# Designing a minibinder against an Alcaligenaceae helix-turn-helix protein

A tryptophan on one of the target's helices offers a broad aromatic face to a binder, with basic side chains and a proline-rich loop nearby. The target is a helix-turn-helix protein from Alcaligenaceae, possibly a single domain of it, and the binder is a helical miniprotein of 79 residues. All structures and binding effects here are computed, and none is measured.

Target sequence: MREPFDFSGLRAKQEWLILYMGWRPGQKYPDGSPWPQPSKPTVRKLIERGLMEAVEVKQNSGRFLLTVTEYRVPLHVHAAFCLTCGPDEDGATHA

Starting binder: SLSKKEKKEYRKQGRKKRRIFRKIGKYEKKLNEIEENASKMSPKELERKINKTDKKLDKLYKKAFKIEKHYPMEYLLAQ

The binder's first helix runs along the target's proline-rich loop to Arg44, while its second covers target Arg11, Ala12, Lys13 and Trp16. Each variant is compared with the parent sequence, meaning the best design so far. Edited residues always belong to the binder.

## Glu68Asn

Glu68, on the second helix, only grazes target Tyr20. With asparagine there, predicted binding is stronger. Asn68 hydrogen-bonds to Tyr20, and binder Phe21 gains contact with target Ser33. The shorter, neutral amide probably meets the tyrosine hydroxyl at a better distance. This variant becomes the parent sequence.

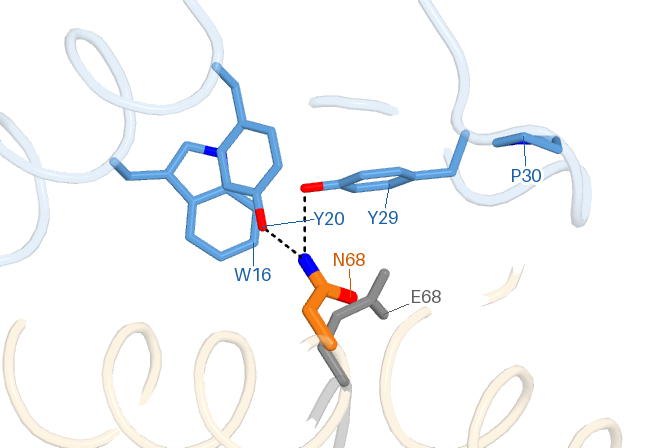
Glu68Asn near target Trp16, Tyr20, Tyr29 and Pro30, with the old side chain gray, the new one orange and target residues blue. In every panel, a dashed line is a polar contact in that particular model; the description keeps to bonds found in a majority of the models.

## Phe21Leu and Asp58Gln

Phe21, on the first helix, rests against target Trp16, Tyr29, Ser33 and Pro36. Asp58, on the second, packs and forms a salt bridge with target Arg11, and hydrogen-bonds to the Ala12 backbone. Predicted affinity decreases sharply, and the model finds no reliable pose. Losing an aromatic ring and a charge together may loosen both helices. Neither edit is kept.

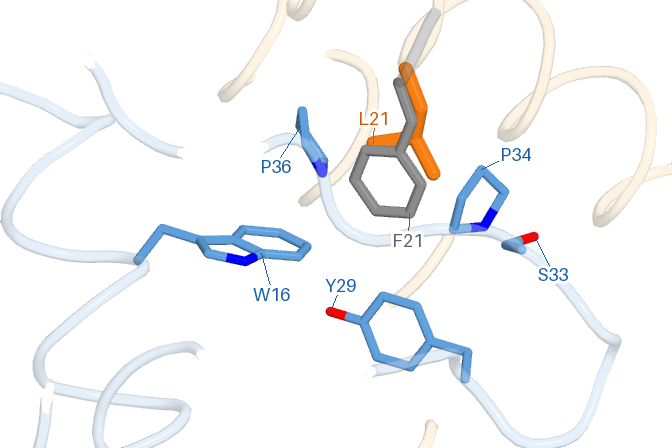
Phe21Leu, overlaid on the earlier pose, near target Trp16, Tyr29, Ser33 and Pro36.

## Phe21Ser and Asn32Trp

Phe21 is edited along with Asn32, which touches target Ser39 and hydrogen-bonds to the Lys40 backbone. The variant is much less likely to bind, by the model, and its placement is uncertain. Serine could leave a hydrophobic patch uncovered, or tryptophan could crowd the backbone contact. The parent sequence stays.

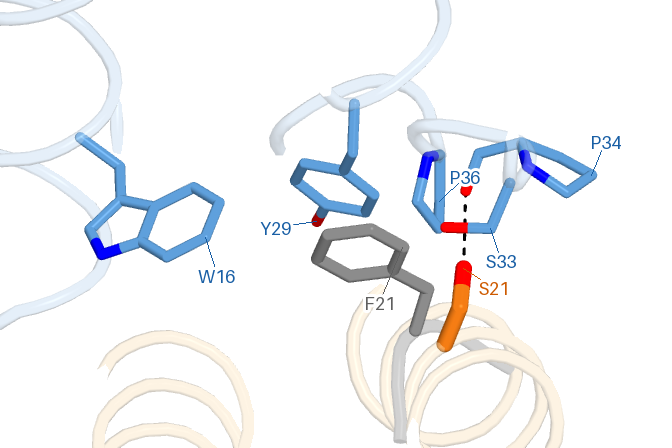
Phe21Ser near target Trp16, Tyr29, Ser33 and Pro36.

## Asp58Gln

Here Asp58, the partner of target Arg11 and Ala12, changes alone. The edit is predicted to diminish binding and is dropped. The binder adopts a different pose, in which Gln58 has no lasting target contact. Negative charge near Arg11 appears to help position the second helix.

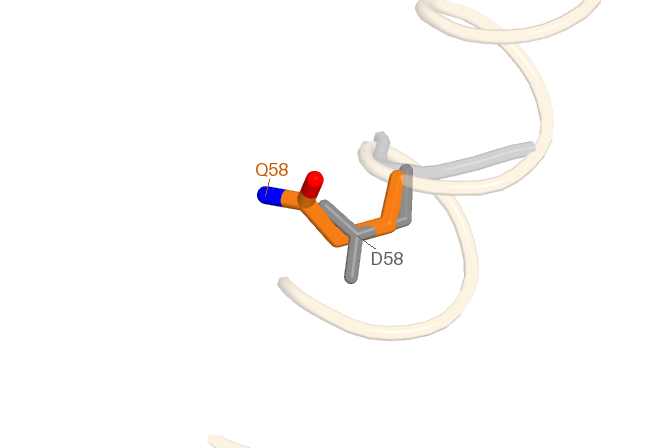
Asp58Gln, with the old binder overlaid on the new pose and no target residue near enough to draw.

## Arg18Glu, Tyr61Glu, Asn68Tyr and Lys69Asn

Arg18 touches target Ser33, Tyr61 lies against target Ala12, Lys13 and Trp16, and Asn68 bonds to target Tyr20. Lys69 has no stable partner. Predicted binding is far weaker, with no dependable pose, so all four are discarded. Exchanging a buried-style aromatic contact for a charge at 61 is a plausible cause, though this variant cannot isolate it.

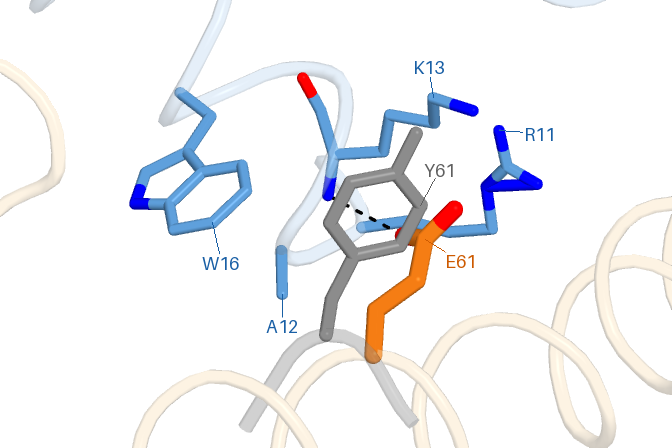
Tyr61Glu near target Arg11, Ala12, Lys13 and Trp16.

## Tyr61Phe

This edit removes only the hydroxyl from the ring that contacts target Ala12, Lys13 and Trp16. Predicted affinity decreases steeply, and the complex is no longer modelled with confidence. Tyr61 shows no hydrogen bond to the target, so its contacts do not explain the loss. An aromatic ring alone seems insufficient, and tyrosine stays.

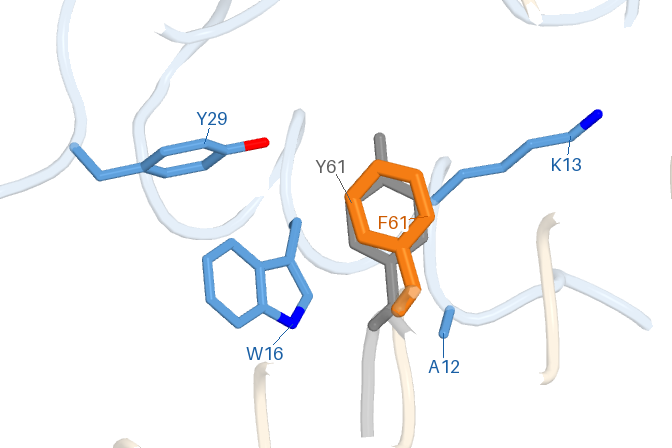
Tyr61Phe near target Ala12, Lys13, Trp16 and Tyr29.

## Arg18Glu and Glu35Val

Arg18 touches target Ser33, while Glu35, at the far end of the first helix, contacts target Pro41 and forms a salt bridge with Arg44. The pair is predicted to diminish binding greatly, leaving no credible pose. Valine cannot make the salt bridge, and Glu18 may repel target Asp31. Neither is carried forward.

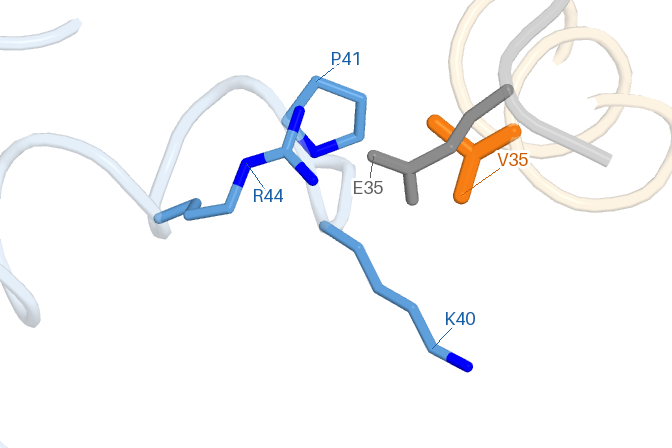
Glu35Val near target Lys40, Pro41 and Arg44.

## Asp58Met

Methionine replaces the aspartate that holds target Arg11 and the Ala12 backbone. By the model, this variant is far less likely to bind, and it has no settled pose. Methionine lacks both charge and good hydrogen-bonding groups, which may be why it fares worse than glutamine. Asp58 remains.

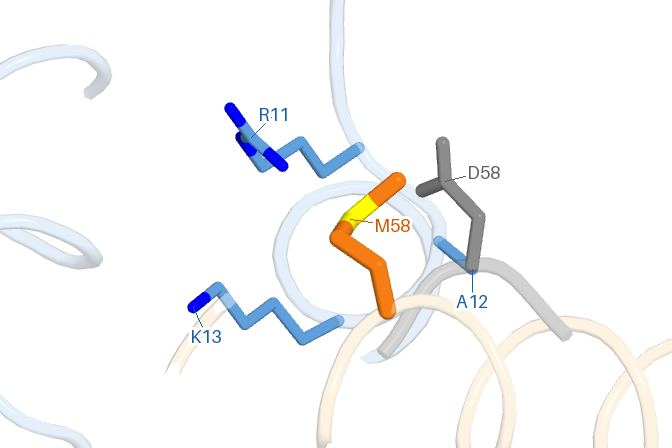
Asp58Met near target Arg11, Ala12 and Lys13.

## Glu35Tyr and Asn51Ser

Glu35 engages target Pro41 and Arg44, whereas Asn51, on the second helix, just brushes target Arg11. Predicted binding is much weaker and the pose is unresolved. Loss of the Arg44 salt bridge is the likelier explanation, although Ser51 may contribute. Both edits are set aside.

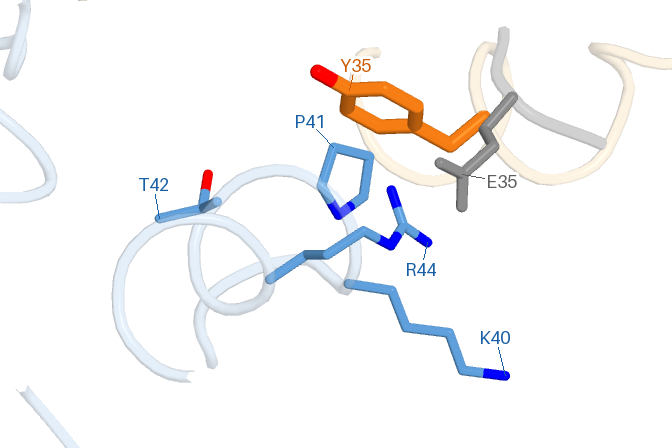
Glu35Tyr, overlaid on the earlier pose, near target Lys40, Pro41, Thr42 and Arg44.

## Leu31Val and Tyr61Ile

Leu31 lightly touches target Lys13, Ser39, Pro41 and Thr42, and Tyr61 lies against Ala12, Lys13 and Trp16. A large decrease in predicted affinity follows, without a trustworthy pose. Isoleucine cannot reproduce tyrosine's shape or hydroxyl, and both new residues are beta-branched, which tends to destabilize helices. The parent sequence is unchanged.

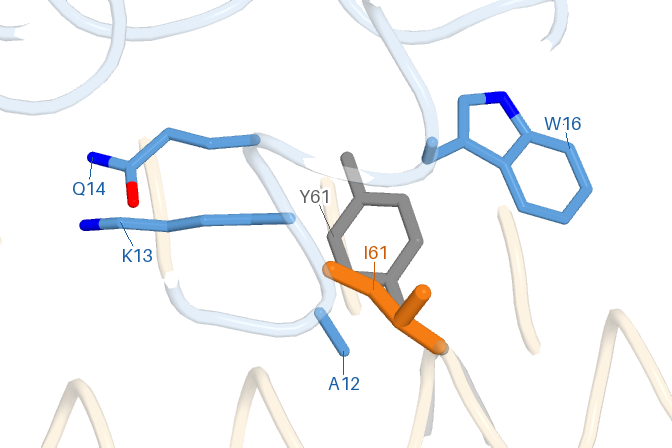
Tyr61Ile, overlaid on the earlier pose, near target Ala12, Lys13, Gln14 and Trp16.

## Lys17Ser, Phe21Pro, Gly25Asp and Met73Ser

Lys17 forms a salt bridge with target Asp31, which Met73 touches from the third helix. Phe21 covers target Trp16 and the loop, and Gly25 skims target Pro36. These edits are predicted to diminish binding severely, with no convincing pose, and none is kept. Proline may distort the first helix, though the other changes could also matter.

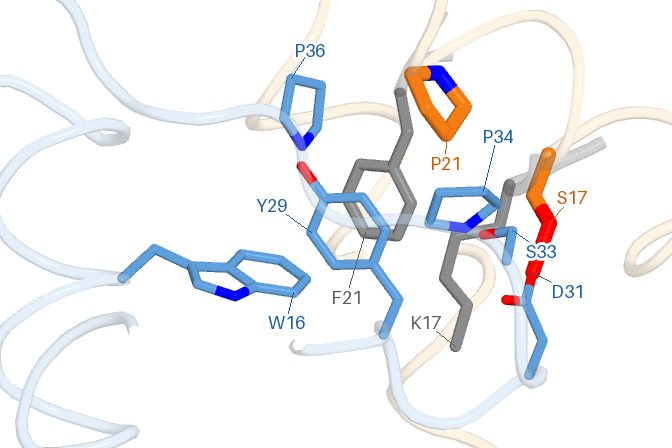
Phe21Pro and Lys17Ser near target Trp16, Tyr29, Asp31, Ser33 and Pro36.

## Lys17Tyr and Asp54Glu

Lys17 pairs with target Asp31, and Asp54, on the second helix, bridges to both Arg11 and Lys13. The model makes this variant much less likely to bind and cannot place it reliably. Glutamate keeps the charge but may reach too far for the double salt bridge, while tyrosine gives up the pairing with Asp31. Both are dropped.

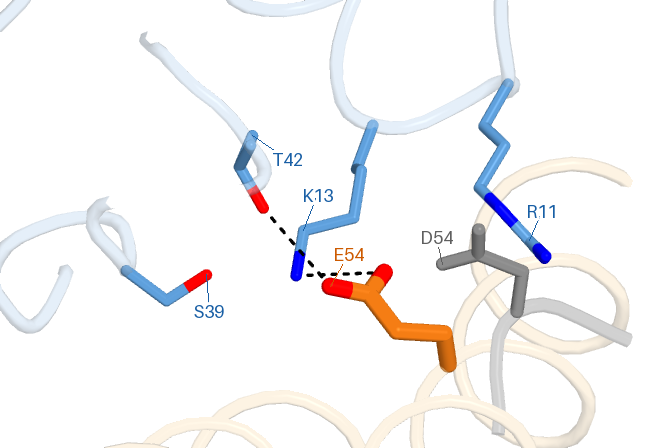
Asp54Glu near target Arg11, Lys13, Ser39 and Thr42.

## Arg18Phe, Glu28Tyr, Leu31Tyr and Phe65Leu

Glu28, on the first helix, contacts target Pro38 and hydrogen-bonds to Ser39 and Thr42. Arg18 touches target Ser33, Leu31 makes only glancing contacts, and Phe65 rests on target Glu15, Trp16 and Leu19. Predicted binding is far weaker, and no firm pose emerges. Two tyrosines may overfill the polar site around Ser39, while leucine offers less surface at 65. No edit is retained.

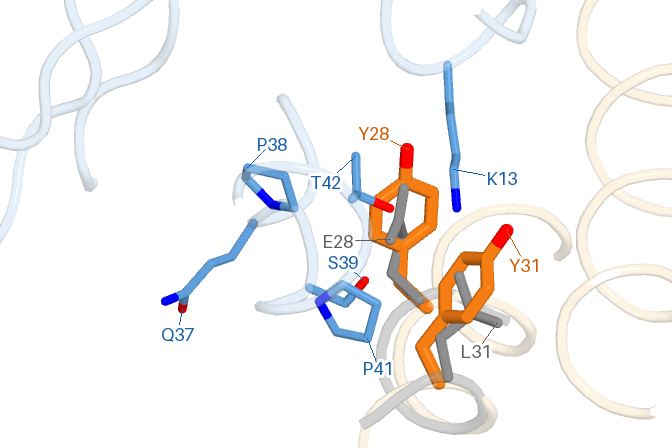
Glu28Tyr and Leu31Tyr, overlaid on the earlier pose, near target Lys13, Pro38, Ser39 and Thr42.

## Phe21Leu, Glu28Tyr, Leu57Lys and Leu77Tyr

Phe21 covers target Trp16 and the loop, and Glu28 bonds to target Ser39 and Thr42. Leu57 grazes target Lys13, and Leu77 touches target Pro30. Predicted affinity decreases greatly, with the pose left undetermined. Tyr28 probably breaks the hydrogen-bond network, and Lys57 adds positive charge beside a basic patch. The parent sequence stands.

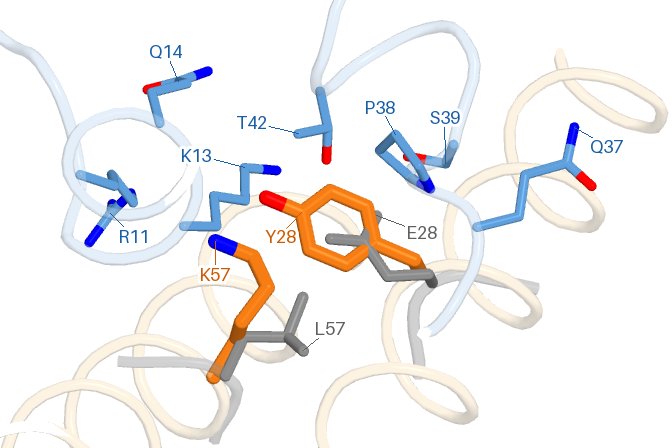
Glu28Tyr and Leu57Lys, overlaid on the earlier pose, near target Arg11, Lys13, Ser39 and Thr42.

## Lys17Met, Glu35Asp, Lys55Asp and Asp58Gln

Lys17, Glu35 and Asp58 form salt bridges with target Asp31, Arg44 and Arg11, respectively. Lys55 has no steady contact. Together the edits are predicted to boost binding, and all four enter the parent sequence.

Asp55 now forms a salt bridge with Arg11. Gln58 hydrogen-bonds to Arg11 and the Ala12 backbone and packs against both residues. Asp35 preserves the contacts with target Pro41 and Arg44, while Met17 has no stable partner. Binder Phe65 gains contact with Ala12, although Asp54 stops packing against Arg11 and Met73 leaves Asp31.

Since Asp58Gln alone is unfavorable, its companions must matter. A reasonable inference is that Asp55 supplies the charge lost at 58, freeing glutamine to serve as a hydrogen-bonding partner.

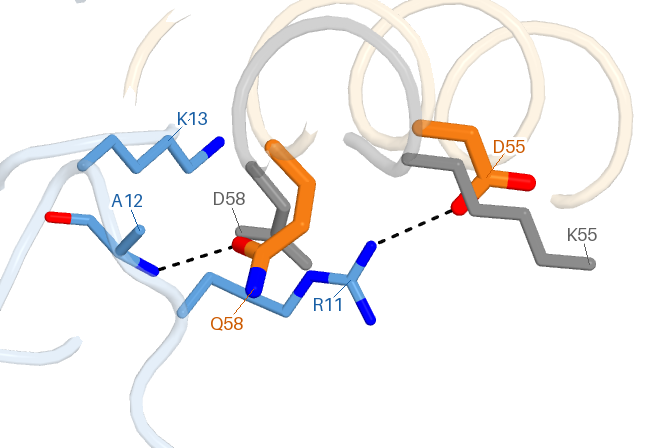
Asp58Gln and Lys55Asp near target Arg11, Ala12 and Lys13.

## Phe21Leu and Lys69Arg

Phe21 now contacts target Trp16, Tyr29 and Pro36, while Lys69 remains unengaged. This variant is more likely to bind, by the model, and becomes the parent sequence.

Leu21 gives up Trp16 and settles against target Tyr29, Trp35 and Pro36. Arg69 only brushes target Asp90 and Thr93. Binder Met17 gains contact with Tyr29, and Glu74 with target Pro30. Leucine may fit the loop well once the second helix is secured near Arg11, which could explain its different showing in earlier variants. Its effect cannot be separated from that of Arg69.

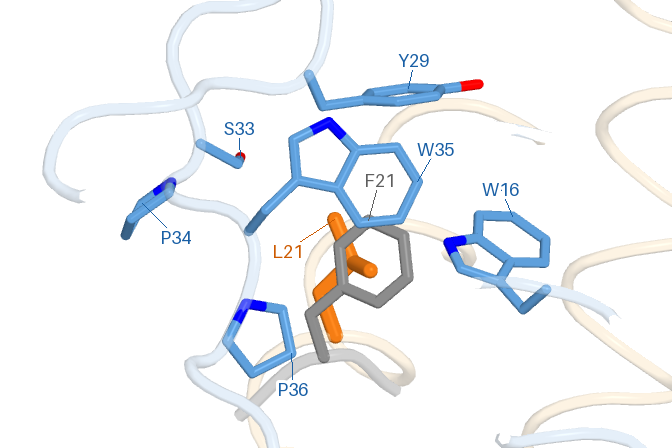
Phe21Leu near target Trp16, Tyr29, Trp35 and Pro36.

## Glu28Asp, Gln58Glu, Phe65Tyr and Arg69Asn

Glu28 bonds to target Ser39 and Thr42, and Gln58 to Arg11 and Ala12. Phe65 covers target Ala12, Glu15, Trp16 and Leu19, and Arg69 lightly contacts the target's tail. Predicted binding is much weaker, with no secure pose. Aspartate may be too short for the bonds at 28, or a hydroxyl may suit the patch at 65 poorly. None of the four is kept.

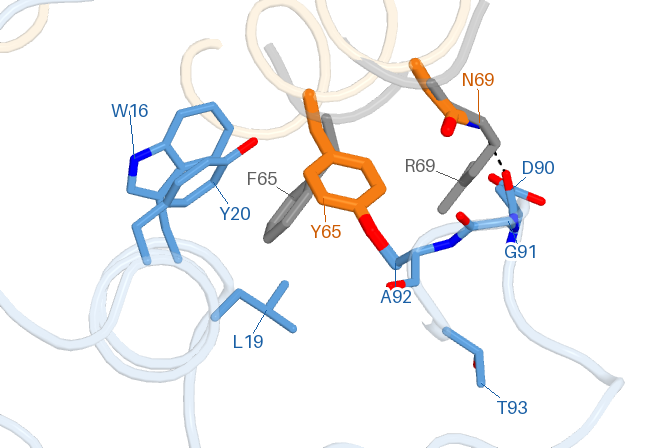
Phe65Tyr and Arg69Asn near target Trp16, Leu19, Tyr20, Asp90 and Thr93.

## What this target wants from a binder

The best design carries Lys17Met, Phe21Leu, Glu35Asp, Lys55Asp, Asp58Gln, Glu68Asn and Lys69Arg. Its predicted binding is far stronger than that of the starting binder, and its interface is modelled with confidence.

Final binder: SLSKKEKKEYRKQGRKMRRILRKIGKYEKKLNEIDENASKMSPKELERKINKTDDKLQKLYKKAFKINRHYPMEYLLAQ

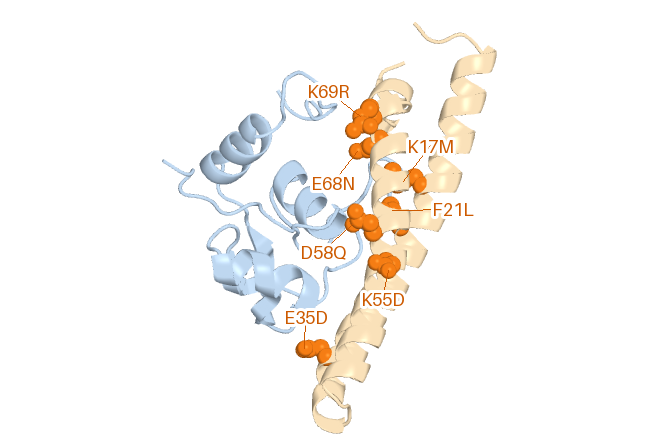
The final complex, with the target pale blue, the binder pale orange and side chains that differ from the start as orange spheres.

The predictions favor covering target Trp16 with binder Tyr61, Ala64 and Phe65, with Asn68 bonding to nearby Tyr20. At 61 they favor tyrosine specifically, since even phenylalanine is poorly tolerated. Against the target's loop, they favor nonpolar side chains at binder 17, 21, 24, 73 and 77, with Arg18 pairing with target Asp31.

The target's basic residues appear to want acidic partners: binder Asp54 and Asp55 for Arg11, Asp54 also for Lys13, and aspartate or glutamate at 35 for Arg44. Position 58 suits aspartate, or glutamine in designs that also carry Asp55. Binder Glu28 and Asn32 supply hydrogen bonds along target Ser39 to Thr42.

The predictions argue against methionine at 58, and against removing its charge without compensation. More tentatively, because the edits come in groups, they discourage serine or proline at 21, uncharged residues at 35, and replacing Glu28, Asp54 or Phe65.